Researcher: How does a small protein grip a site where hydrophobic side chains lie among arginines and aspartates, covering the former without stranding the charges? The target is a response regulator transcription factor from Mycobacterium sherrisii, possibly just one domain of it, and the binder is an 88-residue minibinder.

Target: MGATVVIIDDDERFRALIRNLLNRRGFSVVAATADGTSGVAAVDRYHPDCALIDVHLPDADGYELAARLRHRHPELAVLVVSTDTDAADVPGVRFVAKDRIADADLGALFTDR

Starting binder: SPPTLEEKKEVLRELGVDPKKVSLLILSGVTYEEARKVIRNLTEEQREEVKEAIENGALVMIYFDKSEEVYVVNLGDKSIELGKDLIN

In silico complex, binder last:
Amino acid sequence: MGATVVIIDDDERFRALIRNLLNRRGFSVVAATADGTSGVAAVDRYHPDCALIDVHLPDADGYELAARLRHRHPELAVLVVSTDTDAADVPGVRFVAKDRIADADLGALFTDR
Amino acid sequence: SPPTLEEKKEVLRELGVDPKKVSLLILSGVTYEEARKVIRNLTEEQREEVKEAIENGALVMIYFDKSEEVYVVNLGDKSIELGKDLIN
């Protein structure tokens, strides 16, 4: 069984696309949520290995959510994704642009803190 | 270098899709020439599937899967695979 992932992204189309990609790469998506509140609940419930978080959520900034989740779950690998071209340099949080997600080494990103 | 907006629109034109729908096409880690070769090697049925998906508002991603050595057209609920040898 591959590493478990919670997806937190408000775009249903992107959630479908990323679930497909992650499953193909041997990850197990245990929840896909549309906002930060439900994302936190899913991480608390499922204790995933990884969380994939959109920067722009309807109820939260994705970087703030990432920091909060890492504080609550120090072992959680967090990857922030966005359509934006430049990422903030946030310690302990990896960033990938949505149009580069498929060529990123997701295994390395999720295991290298 | 990553495909430009105009190059992505041209990929849509080759698919027979209105280039105004360019926001629904993600070319992830592939060049414009790779994307063109992928769409040119789709069967007629596969081309209609991709075209219909975009026209119905689905997000479509084209990328290269390094571990299986195939190009993938990810339609969300299904994928189309093309071996790298078919498009080189």
């Amino acid at each position: 069984m591959g590493a478990t992932v919670v997806i937190i992204d408000d775009d249903e189309r992107f959630r479908a696309l990323i679930r497909n990609l992650l499953n193909r790469r041997g990850f197990s998506v245990v929840a896909a949520t549309a906002d930060g509140t439900s994302g936190v609940a899913a991480v608390d419930r499922y204790h995933p290995d990884c969380a994939l978080i959109d920067v722009h959520l309807p109820d939260a900034d994705g970087y703030e959510l990432a920091a909060r989740l890492r504080h609550r779950h120090p072992e959680l690998a967090v990857l922030v994704v966005s359509t934006d071209t430049d990422a903030a340099d946030v310690p302990g949080v990896r960033f990938v642009a949505k149009d580069r997600i498929a060529d990123a080494d997701l295994g390395a990103l999720f295991t290298d803190r | 270098s990553p495909p430009t907006l105009e190059e992505k629109k041209e990929v849509l034109r080759e698919l027979g899709v209105d280039p105004k729908k360019v926001s629904l096409l993600i070319l992830s880690g592939v060049t414009y020439e790779e994307a063109r070769k992928v769409i040119r090697n789709l069967t007629e049925e596969q081309r209609e599937e991709v075209k219909e998906a975009i026209e119905n508002g689905a997000l479509v991603m084209i990328y290269f899967d390094k571990s299986e050595e195939v190009y993938v057209v990810n339609l969300g609920d299904k994928s189309i695979e093309l071996g790298k040898d078919l498009i080189n």

Modeller: Every structure and effect here comes from computation, not measurement. Initially, binder L59, M61 and Y63 cover a hydrophobic patch formed by target F14, L17 and L21. Binder acids pair with target R24, while other residues hydrogen-bond to the target's N20 and backbone. Each design is compared with the template, the best one so far.

Researcher: What happens with M61R in strand 2 and S79A in strand 4?

Modeller: Predicted affinity is much lower, and no reliable pose emerges. In the template, M61 rests against target L17 and S79 hydrogen-bonds to target N20. Placing a charge on a hydrophobic surface and removing a hydroxyl could both cost something.

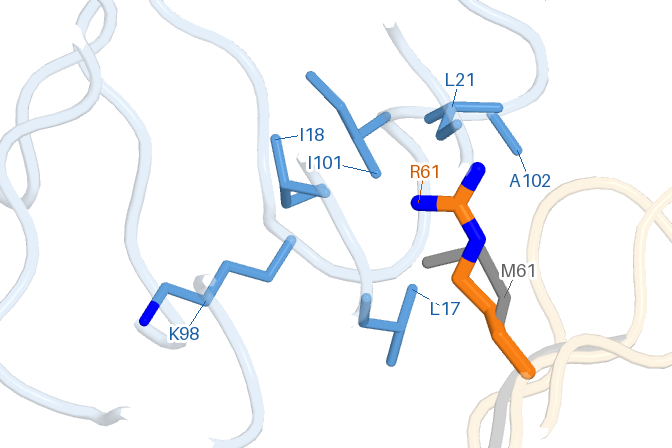
Binder M61R overlaid on the template's pose near target L17, L21 and I101, with the old side chain gray, the new one orange and target residues blue. In every panel, a dashed line is a polar contact in that particular model; the text follows the consensus of the predictions, so the two can differ.

Researcher: And V72I in strand 3, with K78A in a loop?

Modeller: The predicted effect is strongly negative, leaving the binder's placement uncertain. V72 only grazes target R24, as K78 does target N20, so their contacts don't explain the loss.

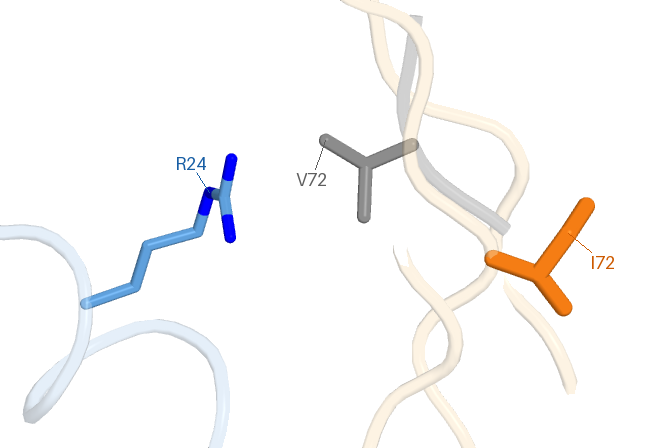
Binder V72I overlaid on the template's pose, beside target R24.

Researcher: What about the loop change G76L?

Modeller: Predicted affinity is far lower, again without a trustworthy pose. The backbone of G76 hydrogen-bonds to target N20. Glycine fits tight spaces and adopts backbone angles that other residues resist, and either property may matter here.

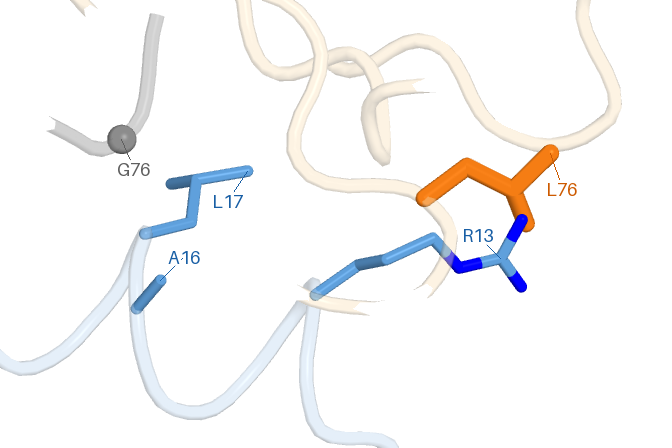
Binder G76L overlaid on the template's pose, near target R13, A16 and L17.

Researcher: How does L59A, in another loop, fare?

Modeller: Predicted affinity is higher, and this becomes the template. Leucine lies against target R13, F14 and L17, whereas alanine keeps only L17. Since less contact does better, the leucine may have been crowding this spot.

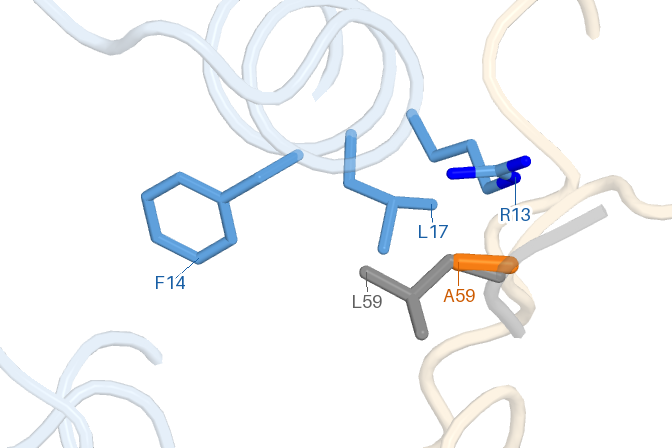
Binder L59A with target R13, F14 and L17.

Researcher: Suppose S28A in strand 1 comes with K66R and S79E.

Modeller: That design has a negative predicted effect. A28 still touches target D99 but lacks serine's hydrogen bonds to the backbone of target D99 and A102. E79 trades the hydrogen bond to target N20 for a salt bridge with target R24, and loop position 66 makes no lasting contact either way. The missing hydroxyls are plausible causes, though neither is isolated.

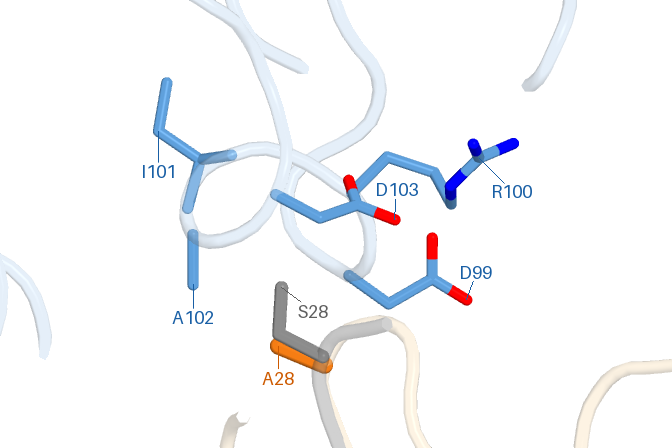
Binder S28A beside target residues D99 to D103.

Researcher: And S28G with S79L?

Modeller: Predicted affinity is much lower. G28 loses those backbone hydrogen bonds and merely brushes target A102 and D103. L79 leans on target N20 but cannot hydrogen-bond with its side chain, and binder N74 stops packing there. A new salt bridge from binder K8 to target D99 evidently doesn't compensate.

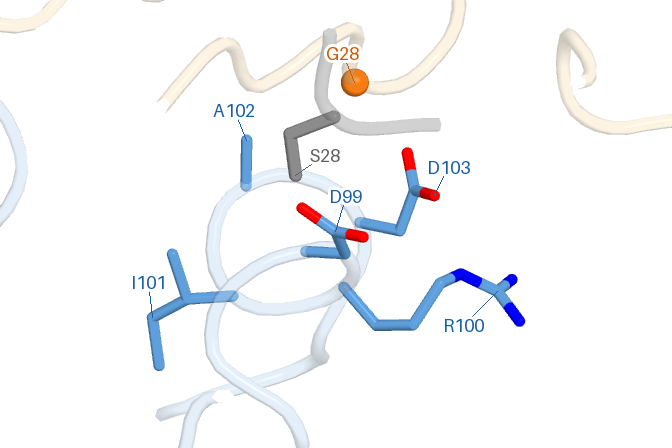
Binder S28G beside target residues D99 to D103.

Researcher: What do I26Y in strand 1 and E68S in a loop do?

Modeller: Their predicted effect is positive, and both carry forward. Isoleucine packs only against target D99, while the longer tyrosine also reaches target F14 and L17. S68 replaces a salt bridge to target R24 with a hydrogen bond. An aromatic ring covering the hydrophobic patch is an appealing explanation, but the changes share the credit.

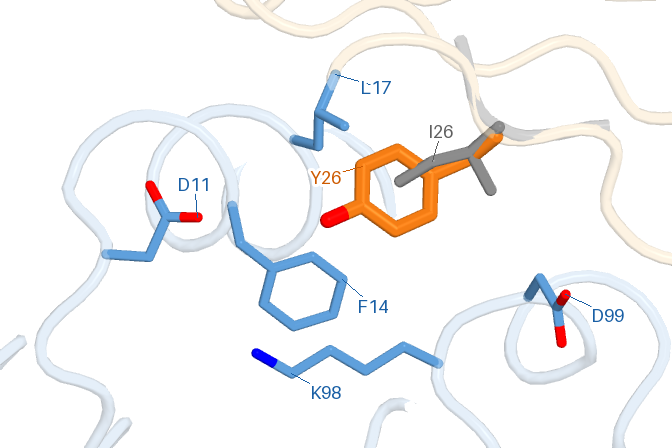
Binder I26Y with target F14, L17, K98 and D99.

Researcher: Now take Y26L with the loop changes G57F and G76A.

Modeller: The predicted effect is heavily negative, and no dependable pose remains. The design gives up the ring on target F14 and L17, adds bulk where G57 skims target R13, and replaces the glycine bonded to target N20. Any of these could be responsible.

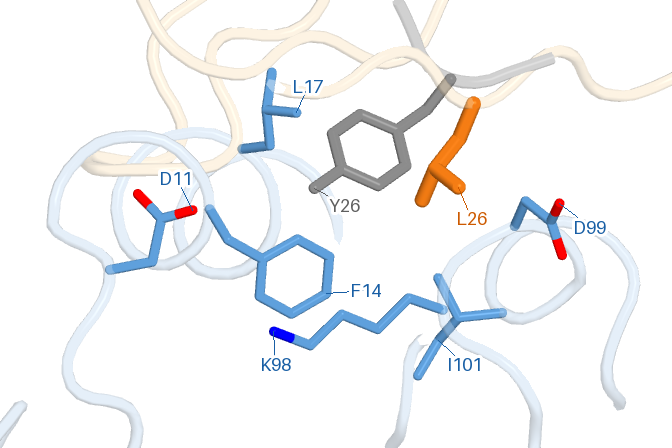
Binder Y26L overlaid on the template's pose, near target F14, L17 and D99.

Researcher: What about reversing a loop charge with K21D?

Modeller: Predicted affinity is essentially unchanged, so the template stays. Neither lysine nor aspartate makes a persistent contact with the target here.

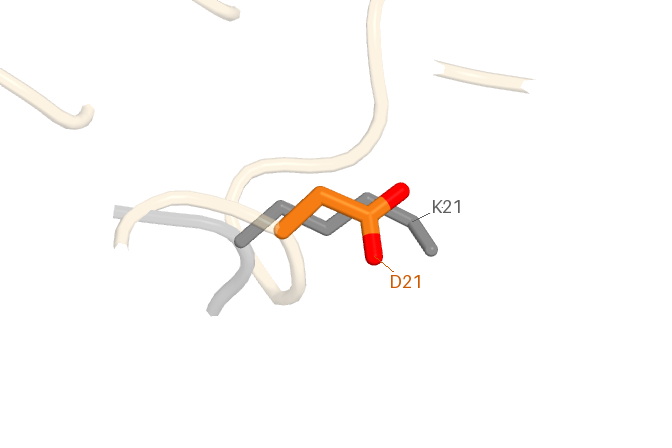
Binder K21D, with no target residue close enough to draw.

Researcher: How about S68T and D77E in loops, plus E81K in strand 4?

Modeller: Together they lower predicted affinity. T68 keeps the hydrogen bond to target R24, and position 77 stays at the fringe of target N20. K81, however, puts a positive charge beside R24 where glutamate formed a salt bridge, and binder D65 loses its pairing with target R25. Repulsion seems the likeliest cause, though it isn't isolated.

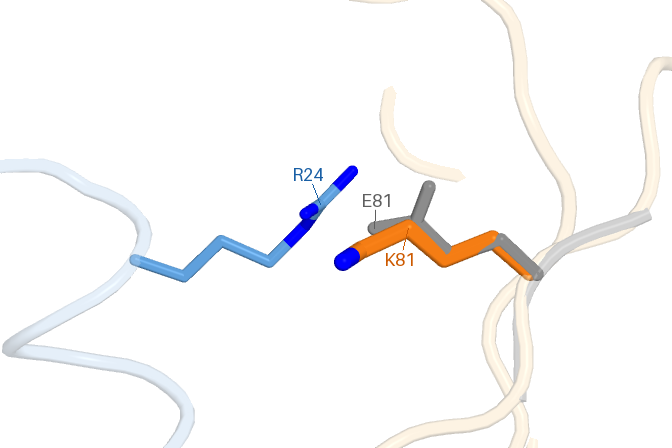
Binder E81K beside target R24.

Researcher: And L5D in the first helix?

Modeller: The predicted effect is neutral, and the change is not kept. Position 5 has no stable contact with the target before or after.

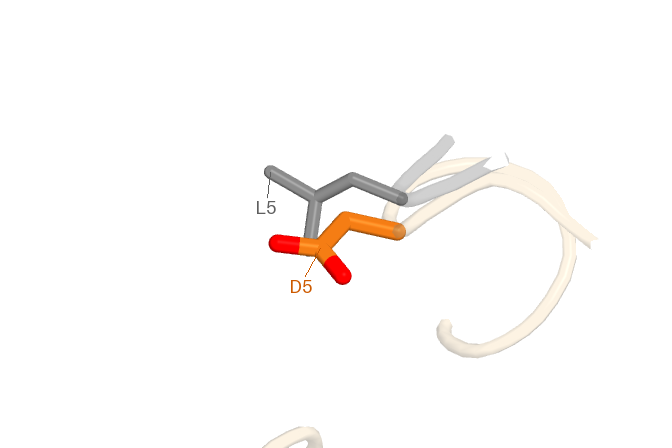
Binder L5D, with no target residue within drawing range.

Researcher: What if K21D is combined with L24I and I87N, all in loops?

Modeller: This design has higher predicted affinity and becomes the template. Binder D21 now forms a salt bridge with target R13, and I24 packs against that arginine as leucine did. Position 87 stays out of contact. Because K21D alone made no difference, its partners may help position the aspartate, or contribute in some other way.

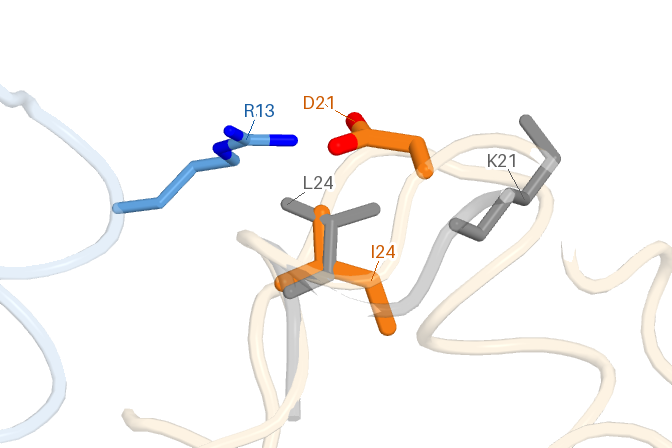
Binder L24I and K21D with target R13.

Researcher: What comes of D65Y in strand 2 and V70E in strand 3?

Modeller: Predicted affinity is lower. D65 forms salt bridges with target R24 and R25, whereas tyrosine only rests on R25. E70 gains a bridge to R24, which valine hardly reached, but binder S68 loses its bond there. The links from binder G29 to target D99 and binder K66 to target D103 also go. An acid at 70 apparently cannot stand in for one at 65.

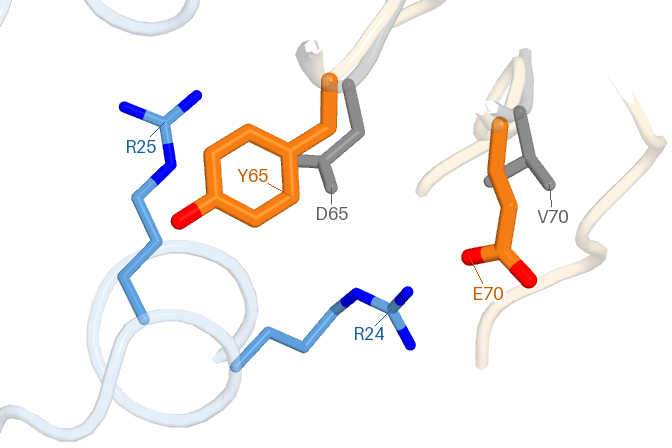
Binder D65Y and V70E with target R24 and R25.

Researcher: And the loop pair G57E and A59V?

Modeller: The predicted effect is large and negative. E57 gains a backbone hydrogen bond with target R13, and V59 touches target R13 and L17, as alanine does in this template. Yet binder D21 loses its salt bridge to R13, and binder G29 its backbone bond to target D99. Extra bulk may shift the binder, consistent with alanine outperforming leucine at 59, but either change could be the cause.

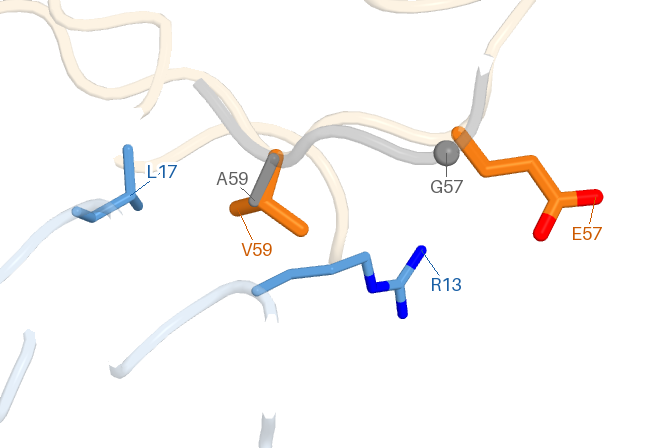
Binder A59V and G57E with target R13 and L17.

Researcher: What does N74I do in strand 3?

Modeller: It gives lower predicted affinity. Isoleucine keeps the packing on target L17 and N20 and adds target L21, but cannot make asparagine's hydrogen bond to the L17 backbone. Binder Y63, V72 and D77 gain contacts, while D65 loses its salt bridges and G29 its backbone bond. The amide probably helps hold the binder in register.

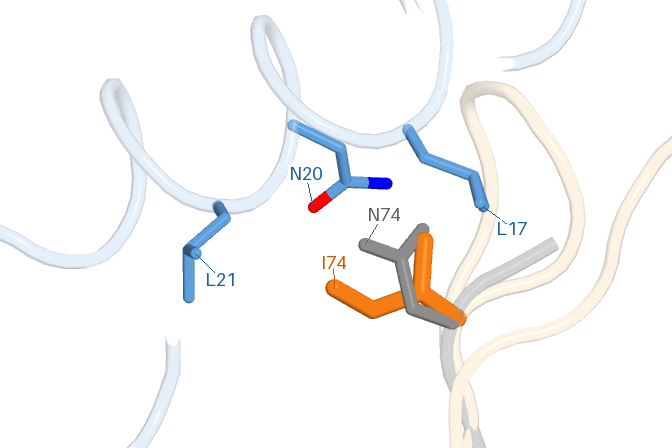
Binder N74I with target L17, N20 and L21.

Researcher: What about S28N, D65E and G76R together?

Modeller: Predicted affinity is far lower, with no credible pose. In the template, S28 bonds to the backbone of target D99, I101 and A102, D65 pairs with target R24 and R25, and G76 bonds to target N20. All the replacements are larger and may not fit, although losing the glycine was already costly on its own.

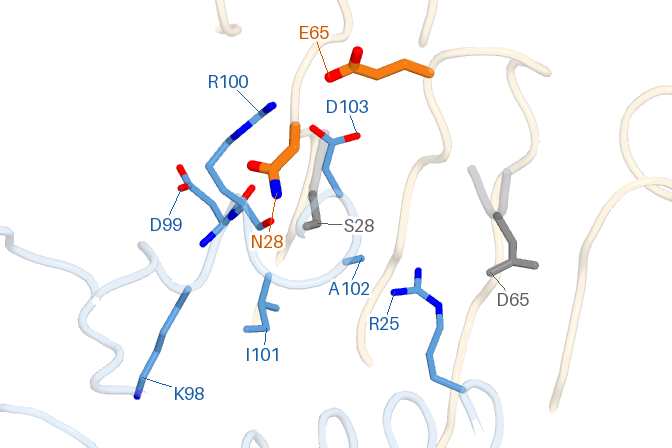
Binder S28N and D65E overlaid on the template's pose, near target R25 and residues K98 to D103.

Researcher: And the loop change L75I?

Modeller: Predicted affinity is about the same, so leucine stays. Both isomers only skim target L17.

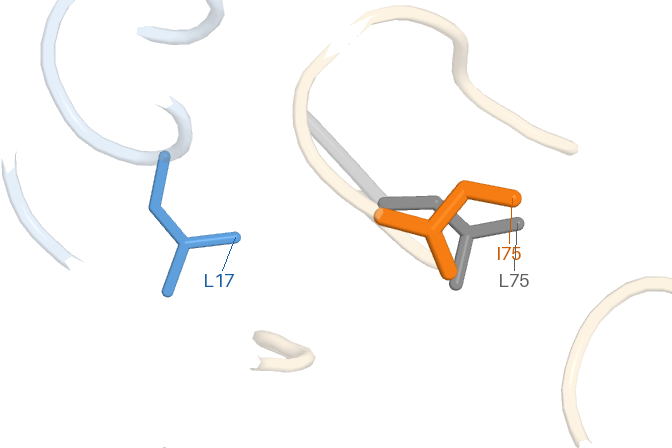
Binder L75I beside target L17.

Researcher: Which design is best overall?

Modeller: The one carrying K21D, L24I, I26Y, L59A, E68S and I87N. Its predicted affinity is much higher than the starting binder's, and its interface is modelled with confidence.

Final binder: SPPTLEEKKEVLRELGVDPKDVSILYLSGVTYEEARKVIRNLTEEQREEVKEAIENGAAVMIYFDKSSEVYVVNLGDKSIELGKDLNN

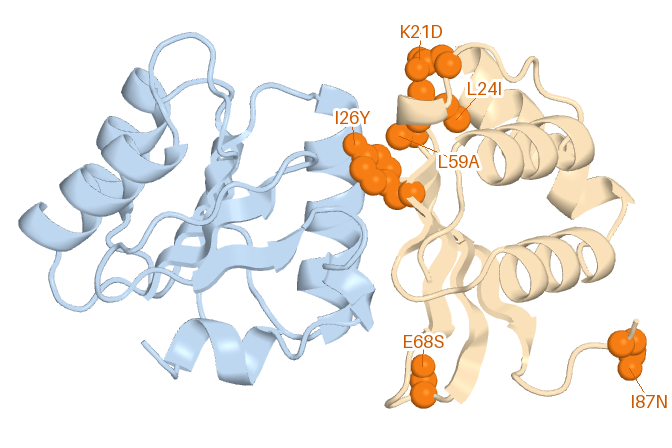
The whole final complex, with the target pale blue, the binder pale orange and side chains that differ from the start as orange spheres.

Researcher: What does this target want from a binder?

Modeller: The predictions favor hydrophobic cover for target F14, L17 and L21, supplied by binder Y26, M61 and Y63, with a small alanine at 59. Around that, they favor compact hydrogen-bonding residues: binder S28 and G29 against the target backbone near D99, N74 against the backbone of target L17, and G76 and S79 at target N20. The target's arginines are met by acids, with binder D21 at R13, D65 at R24 and R25, and E81 at R24, while binder K66 pairs with target D103.

The predictions argue against replacing binder G76, adding bulk around 57 and 59, giving up the hydrogen bonds at 28, 74 and 79, or bringing positive charge near target R24 or L17. Of these warnings, only those at 59, 74 and 76 rest on single changes; the others are inferred from combinations.